Tuning a minibinder against an Enterococcus acetyltransferase

The surface this binder covers is a stretch of strands and adjoining loops on the [ribosomal protein bS18]-alanine N-acetyltransferase of Enterococcus. It mixes hydrophobic side chains with acidic and basic ones, and the binder is a helical protein of 68 residues.

Target sequence: MLVTKKEISVANIGEELWRFSNSSYTTGSPWTETQFAEDFAQENSEYLFLVENGQWLGYIAYHFILDEAEISHVVVNGQKQHQGIGCQLMKAFKEYVKSRDITQIFLEVRESNTLAQKLYEKTGFRKVAVRKNYYKEPQENAFVMCAKLRKEAQ

Starting binder: SALEIMRRLPGTEAEEKLIKFLNQLSEKQRREIYEVAAEVAKEAEEDATLEETAALLMMHLFEWVRRQ

Predicted starting complex, target first:
């Protein structure tokens, strides 16, 4: 079941986002609890959660400008990784934002993160640019990837 | 000018939407967006394709919006 930012009902969303992300990444959460709370409060920030039996399977945090979206985070439950949930989440996200008249989705990914890149390629993203030394600690290039959502035919 | 730079983007539906977006901004915000375009030009390699340049512009615009 997909649950939007407006539909999610959690007393302290920043803490819950941090807890989920921290348990799902080997290196821990990319943001602090406060950073999640601040991003969640922004009008142009959106979240889409994949929920089953009251449990978060994963979420996507994103932003949009006009009819274009940018993914900030794609997080899959650490206990359920390698079960196709990442692909399920990306496909559900694409259909959701397409229904909201989004025509393109962008993201950045570390050049070395070949697993994430394969997931994105499987779900219709392709590399369109390189941002040199975009990432720090360690310093690394980012690939900019894009998925186009426009239907070719009705 | 920065409008001339923006006009070098592909003449598409996306270009028309971007112009409408820019017209809704304050003069200060438009100057900040022009600085974004200059940053993209500095980041893009001399032989960058139009697609590469447009993608870099969009990523910088997303960064600008997050700062607002």

Every structure and binding change here is computed, not measured in the lab. Each variant makes one or more mutations in the running best binder, which is replaced only when predicted binding improves.

Problem: Binder Phe62, in helix 4, rests against target His63, Phe64, Ile65, Glu68, Ala69 and Glu70. Does p.Phe62Thr strengthen predicted binding?

Solution: No, predicted binding gets weaker. No reliable pose emerges, so the new contacts are unknown. A small, polar threonine probably cannot cover the surface that the ring does.

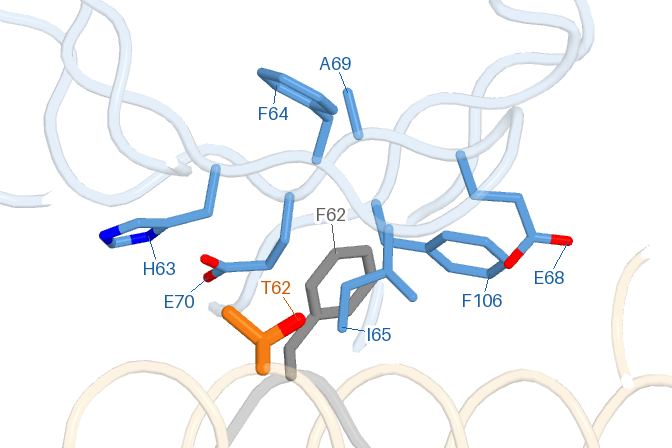
p.Phe62Thr near target His63, Phe64, Ile65 and Glu70, with the old side chain gray, the new one orange and target residues blue. Only one of the repeated predictions is pictured each time, with dashes for its possible hydrogen bonds; the description keeps to bonds found in a majority of the models.

Problem: Binder Val40, in helix 3, has no lasting contact with the target. Is p.Val40Ala an upgrade or a downgrade?

Solution: A predicted upgrade, and it becomes the running best. Alanine makes no contact either, but binder Glu43 now leans on target Arg131, and binder Val65 on target Asn44. The smaller side chain may let the helices settle differently.

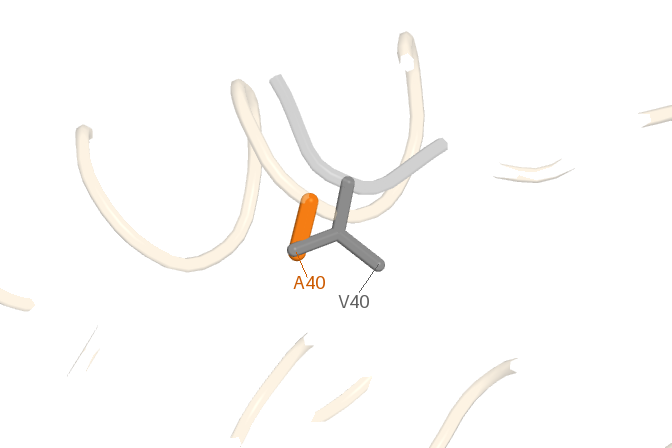
p.Val40Ala, with no target residue near enough to draw.

Problem: In helix 4, binder Met58 lies against target Glu68 and Phe106, while binder His60 hydrogen-bonds to target Arg131. If the binder carried p.Met58Val + p.His60Gln, would modelled binding get stronger?

Solution: No, it is predicted to weaken instead. Valine keeps methionine's partners, but glutamine only grazes target Arg131. Binder Glu51 gains a salt bridge to target Lys148, while contacts elsewhere with target Ala129 and Asn44 drop away. The lost hydrogen bond may matter, though either mutation could be responsible.

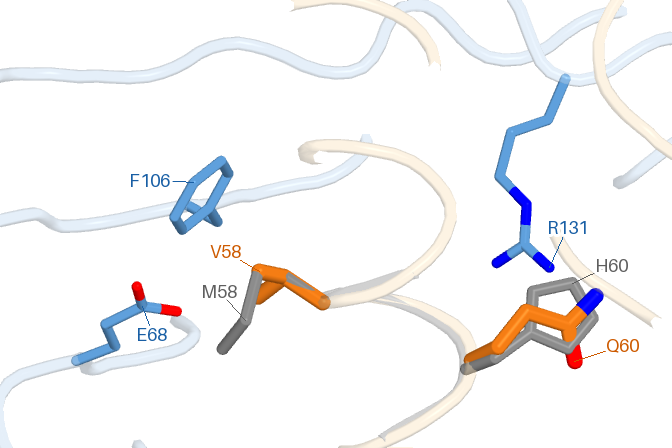
p.Met58Val + p.His60Gln beside target Glu68, Phe106 and Arg131.

Problem: Binder Glu43, in helix 3, forms a salt bridge with target Arg131. Binder Met59, in helix 4, touches target Glu70, Phe106, Glu108 and Val144. Which bin fits p.Glu43His + p.Met59Glu: stronger, weaker or no change?

Solution: A far weaker binder in the prediction, with no dependable pose. Putting a negative charge beside two target glutamates is plausibly costly, as is giving up the acidic partner of target Arg131.

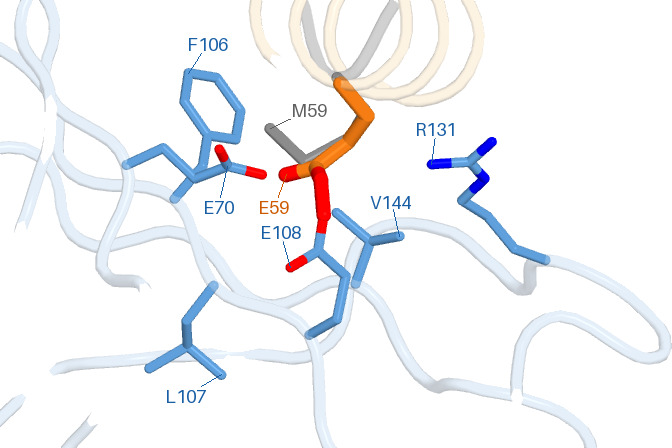
p.Met59Glu among target Glu70, Phe106, Glu108 and Val144.

Problem: Binder Leu50, in helix 4, has no regular partner on the target. For someone weighing an order, is p.Leu50Pro expected to bind better or worse than the running best?

Solution: Neither, predicted binding is about the same, so leucine stays. Proline also sits clear of the target, and binder Glu52 loses its packing against target Ala129. Proline often breaks helices, but may be tolerated this near the start of one.

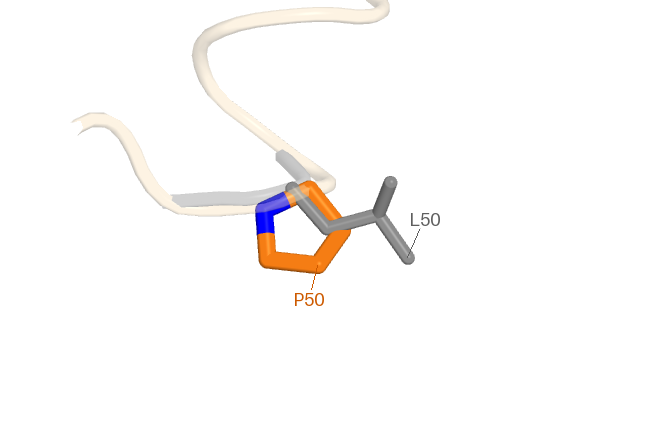
p.Leu50Pro, with no target residue in drawing range.

Problem: Binder Glu51, in helix 4, pairs with target Arg126 and touches target Val128, while binder Phe62 covers the patch around target Ile65. Does p.Glu51Asp + p.Phe62His strengthen predicted binding?

Solution: No, predicted binding gets far weaker. Aspartate loses both partners, histidine loses target His63 and Glu68, and binder Val65 leaves target Asn44. Shorter reach and a smaller, more polar ring could both contribute.

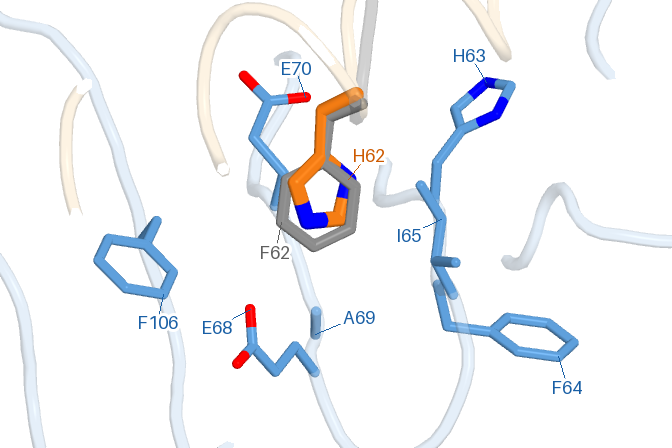
p.Phe62His beside target His63, Phe64, Ile65 and Glu70.

Problem: One turn beyond binder Phe62 and its patch, binder Arg66 touches target His63 and forms a salt bridge with target Glu70. Is p.Phe62Tyr + p.Arg66Leu an upgrade or a downgrade?

Solution: A large predicted downgrade. Tyrosine keeps most ring contacts and hydrogen-bonds to the backbone of target Glu68 and Ala69. Leucine keeps target His63 but loses the salt bridge. The new bonds may not repay burying a hydroxyl, losing the charge pair, or both.

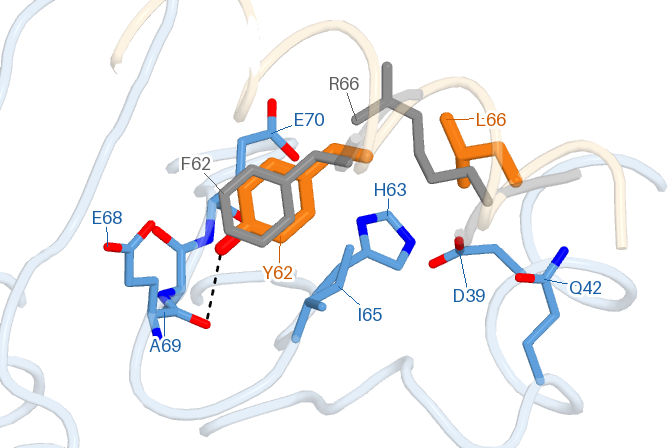
p.Phe62Tyr + p.Arg66Leu near target His63, Glu68, Ala69 and Glu70.

Problem: Binder Leu56, in helix 4, nestles against target Ala129 and Arg131. If the binder carried p.Leu56Trp, would modelled binding get stronger?

Solution: No, it is predicted to weaken sharply. Tryptophan touches target Arg131 and hydrogen-bonds to the backbone of target Val130, but loses target Ala129. Binder Glu43 also stops packing against target Arg131, suggesting that the bulky ring disturbs a close fit.

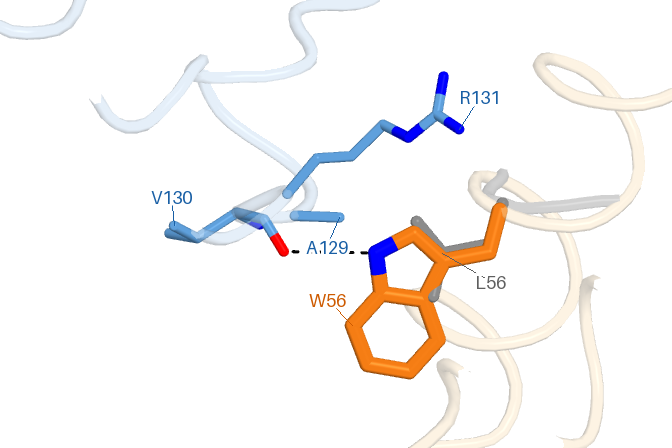
p.Leu56Trp beside target Ala129, Val130 and Arg131.

Problem: Binder Pro10 and Ala44 lie in loops, neither in steady contact with the target. Where does p.Pro10Lys + p.Ala44Val belong: stronger, weaker or no change?

Solution: A stronger binder by prediction, and both mutations carry forward. Neither new residue engages the target, but binder Lys17 gains a salt bridge to target Glu68. A subtle repositioning is possible, and neither mutation can be credited alone.

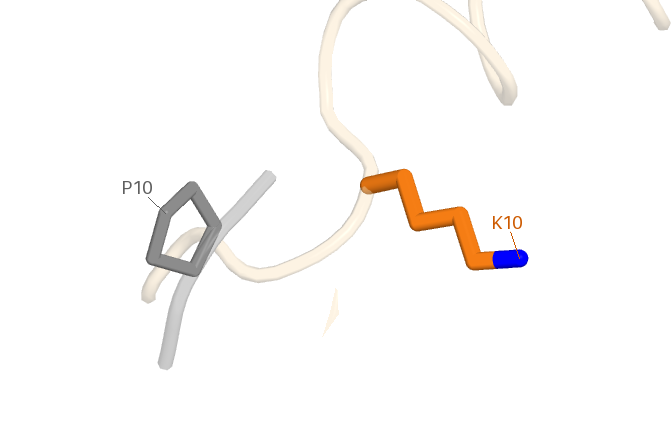
p.Pro10Lys, with the old binder laid onto the new pose and no target residue near enough to draw.

Problem: Binder Leu56 still sits against target Ala129 and Arg131. Before ordering p.Leu56Ala, should we expect better or worse binding than the running best?

Solution: Worse; predicted binding drops steeply. Alanine holds neither contact, although binder Lys17 adds packing against target Asp67. With tryptophan also unfavorable, this position seems to need something of leucine's size and shape.

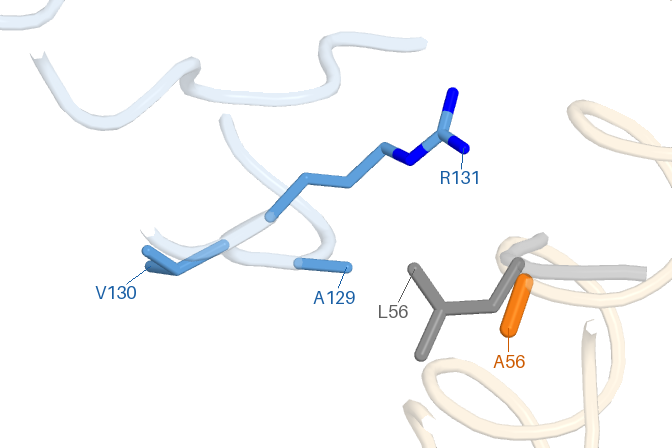
p.Leu56Ala beside target Ala129, Val130 and Arg131.

Problem: Binder Val65, late in helix 4, touches target Asn44, His63 and Ile65, with a backbone hydrogen bond to that asparagine. Does p.Val65Phe strengthen predicted binding?

Solution: No, predicted binding stays about the same, and valine remains. Phenylalanine keeps all the same contacts, so there seems to be room for a ring but little reward.

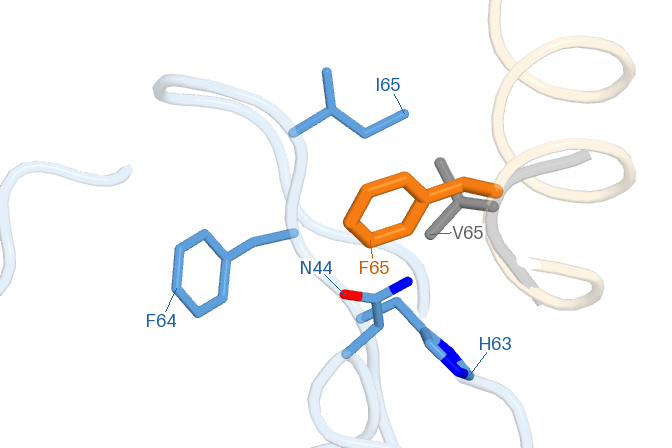
p.Val65Phe near target Asn44, His63 and Ile65.

Problem: Binder Phe21, in helix 2, lies on target Ile65 and Leu66, and binder Met59 on target Glu70, Phe106, Glu108 and Val144. Is p.Phe21Thr + p.Met59Trp an upgrade or a downgrade?

Solution: A large predicted downgrade, with no trustworthy placement of the binder. Threonine may give up hydrophobic contact and tryptophan may crowd its site, but their effects cannot be separated.

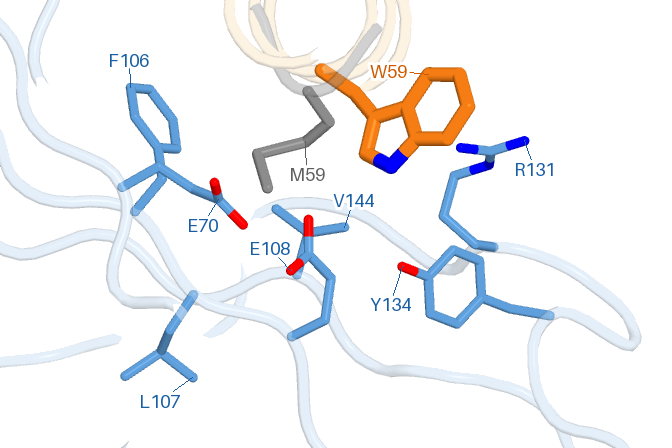
p.Met59Trp among target Glu70, Phe106, Glu108 and Val144.

Problem: Binder Glu51 engages target Arg126 and Val128, while the binder's last residue, Gln68, brushes target Gln42 and Asn44. If the binder carried p.Glu51Gly + p.Gln68Ser, would modelled binding get stronger?

Solution: No, it is expected to weaken. Neither replacement keeps a steady contact. The missing salt bridge and glycine's tendency to loosen helices are plausible causes, though serine may contribute.

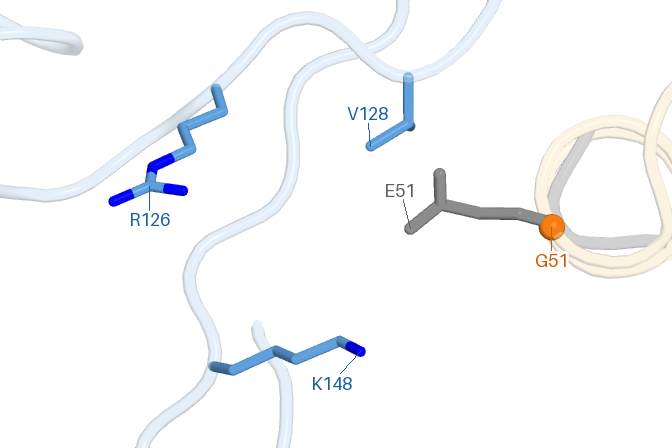
p.Glu51Gly near target Arg126, Val128 and Lys148.

Problem: Binder Ala37, in helix 3, makes no persistent target contact. Which bin takes p.Ala37Met: stronger, weaker or no change?

Solution: A stronger binder as modelled, and the new running best. Methionine has no steady target partner either, so the contacts do not explain the gain.

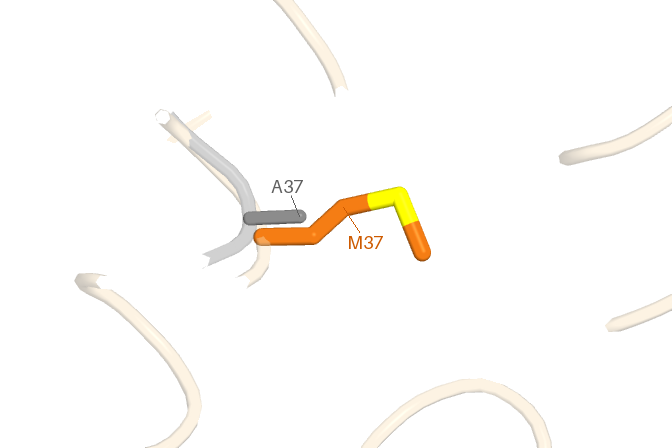
p.Ala37Met, with no target residue close enough to show.

Problem: In helix 4, binder Glu52 skims target Val128 and Ala129, and binder Phe62 covers its patch around target Ile65. As a candidate to order, is p.Glu52Val + p.Phe62Lys better or worse than the running best?

Solution: Much worse in predicted binding. Valine skims the same residues, lysine retains only target Ile65 and Glu70, and binder Val65 loses target His63. A flexible, charged chain probably replaces the flat ring poorly, though the valine's effect is not isolated.

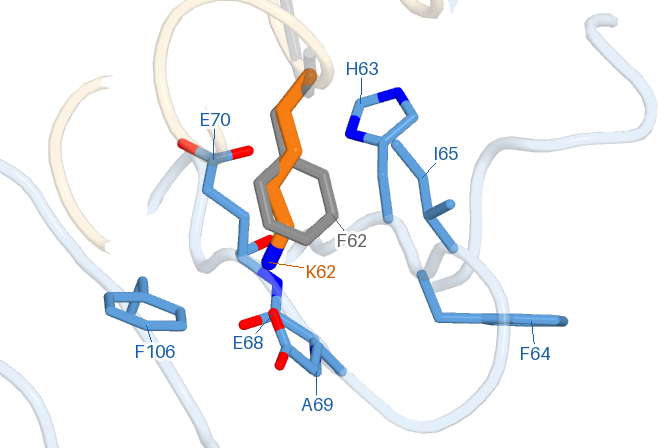
p.Phe62Lys beside target His63, Phe64, Ile65 and Glu70.

Problem: Binder Glu63, in helix 4, forms a salt bridge with target Arg131 but sits near the like charge of target Glu108. Does p.Glu63Leu strengthen predicted binding?

Solution: No, predicted binding hardly changes, and glutamate stays. Leucine makes no steady contact. Removing an attraction and a repulsion together may roughly cancel out.

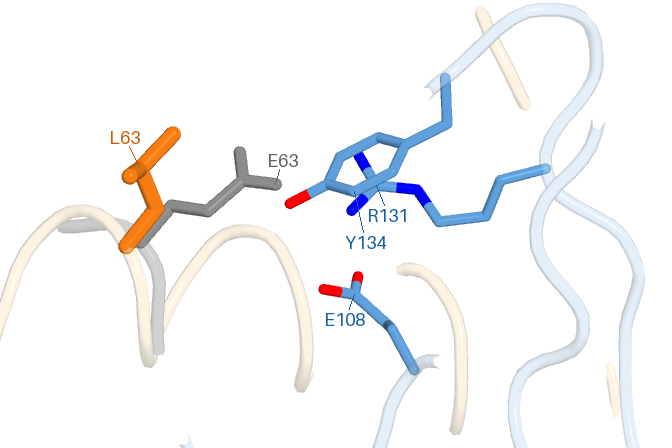
p.Glu63Leu near target Glu108, Arg131 and Tyr134.

Problem: Binder Lys17, in helix 2, forms salt bridges with target Asp67 and Glu68, while binder Glu51 engages target Arg126 and Val128. Is p.Lys17Arg + p.Glu51Trp an upgrade or a downgrade?

Solution: A large predicted downgrade. Arginine keeps the bridge to target Asp67 but merely rests against target Glu68. Tryptophan touches target Val128, Cys146 and Lys148 but gives up Arg126, and binder Val65 loses target His63. The added packing apparently cannot make up for the lost charge pairs.

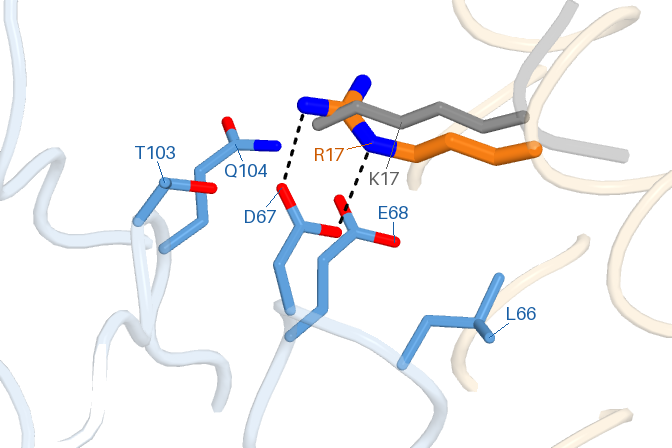
p.Lys17Arg near target Leu66, Asp67 and Glu68.

Problem: Binder Gln24, in helix 2, only just reaches target Leu66. If the binder carried p.Gln24Met, would modelled binding get stronger?

Solution: No, it is predicted to stay about the same, so the mutation is set aside. Methionine settles against target Leu66 as binder Phe21 loses that contact, perhaps an even trade. Binder Arg66 also gains a backbone hydrogen bond to target Gln42.

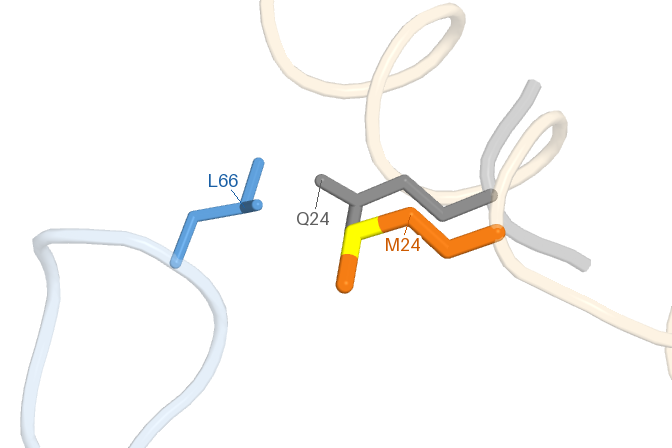
p.Gln24Met beside target Leu66.

Problem: Binder Lys17 pairs with target Asp67 and Glu68, and binder Met58 touches target Ile65, Glu68 and Phe106. How does p.Lys17Tyr + p.Met58Tyr sort: stronger, weaker or no change?

Solution: A weaker binder by prediction. Binder Tyr17 touches target Ile65, Leu66 and Glu68 and hydrogen-bonds to the isoleucine's backbone, but the salt bridges are gone. Binder Tyr58 loses target Ile65, and binder Phe21 and Val65 lose target Leu66 and His63, respectively. Lost charge pairing and disturbed packing could both matter.

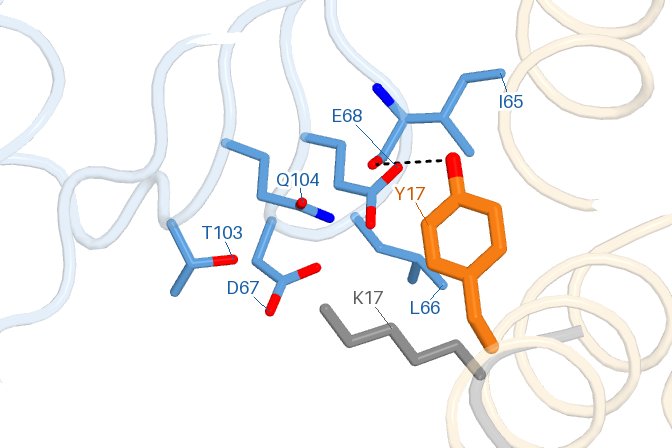
p.Lys17Tyr near target Ile65, Leu66, Asp67 and Glu68.

The best design overall carries p.Pro10Lys + p.Ala37Met + p.Val40Ala + p.Ala44Val. It is predicted to bind far better than the start, through a confidently modelled interface.

Final binder: SALEIMRRLKGTEAEEKLIKFLNQLSEKQRREIYEVMAEAAKEVEEDATLEETAALLMMHLFEWVRRQ

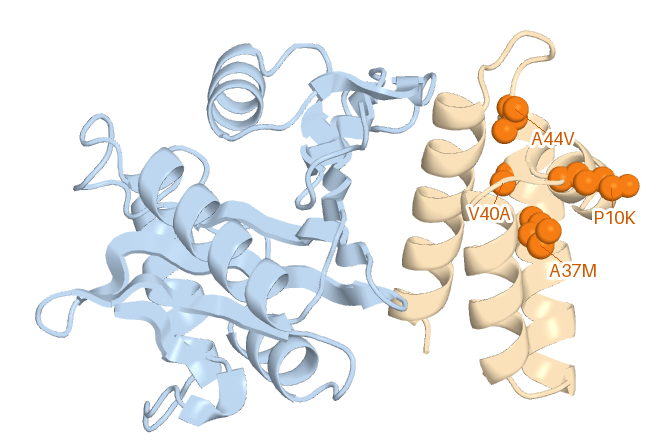
The final complex, with the target pale blue, the binder pale orange and side chains that differ from the start as orange spheres.

What does this target want? The predictions favor a helix that lays well-fitted hydrophobic side chains across its strands. The clearest cases are binder Leu56, where both a larger and a smaller residue fare far worse, and binder Phe62, where every replacement loses, although only threonine is tried alone. Binder Met58 and Met59 over target Phe106, and binder Phe21 over target Ile65 and Leu66, also look worth keeping, on the evidence of paired mutations.

Around that center, the predictions favor complementary charges: binder Lys17 with target Asp67 and Glu68, binder Glu51 with target Arg126, binder Arg66 with target Glu70, and binder Glu43 with target Arg131, which also hydrogen-bonds to binder His60. Here too the support comes from paired mutations. Binder positions 24, 50, 63 and 65 each tolerate the one replacement tried.

All the predicted gains come from positions without steady target contact, in helix 3 and the loops. The predictions therefore favor exploring those supporting positions, and avoiding large size changes or new charges in the hydrophobic center, or the trade of a well-placed salt bridge for extra bulk.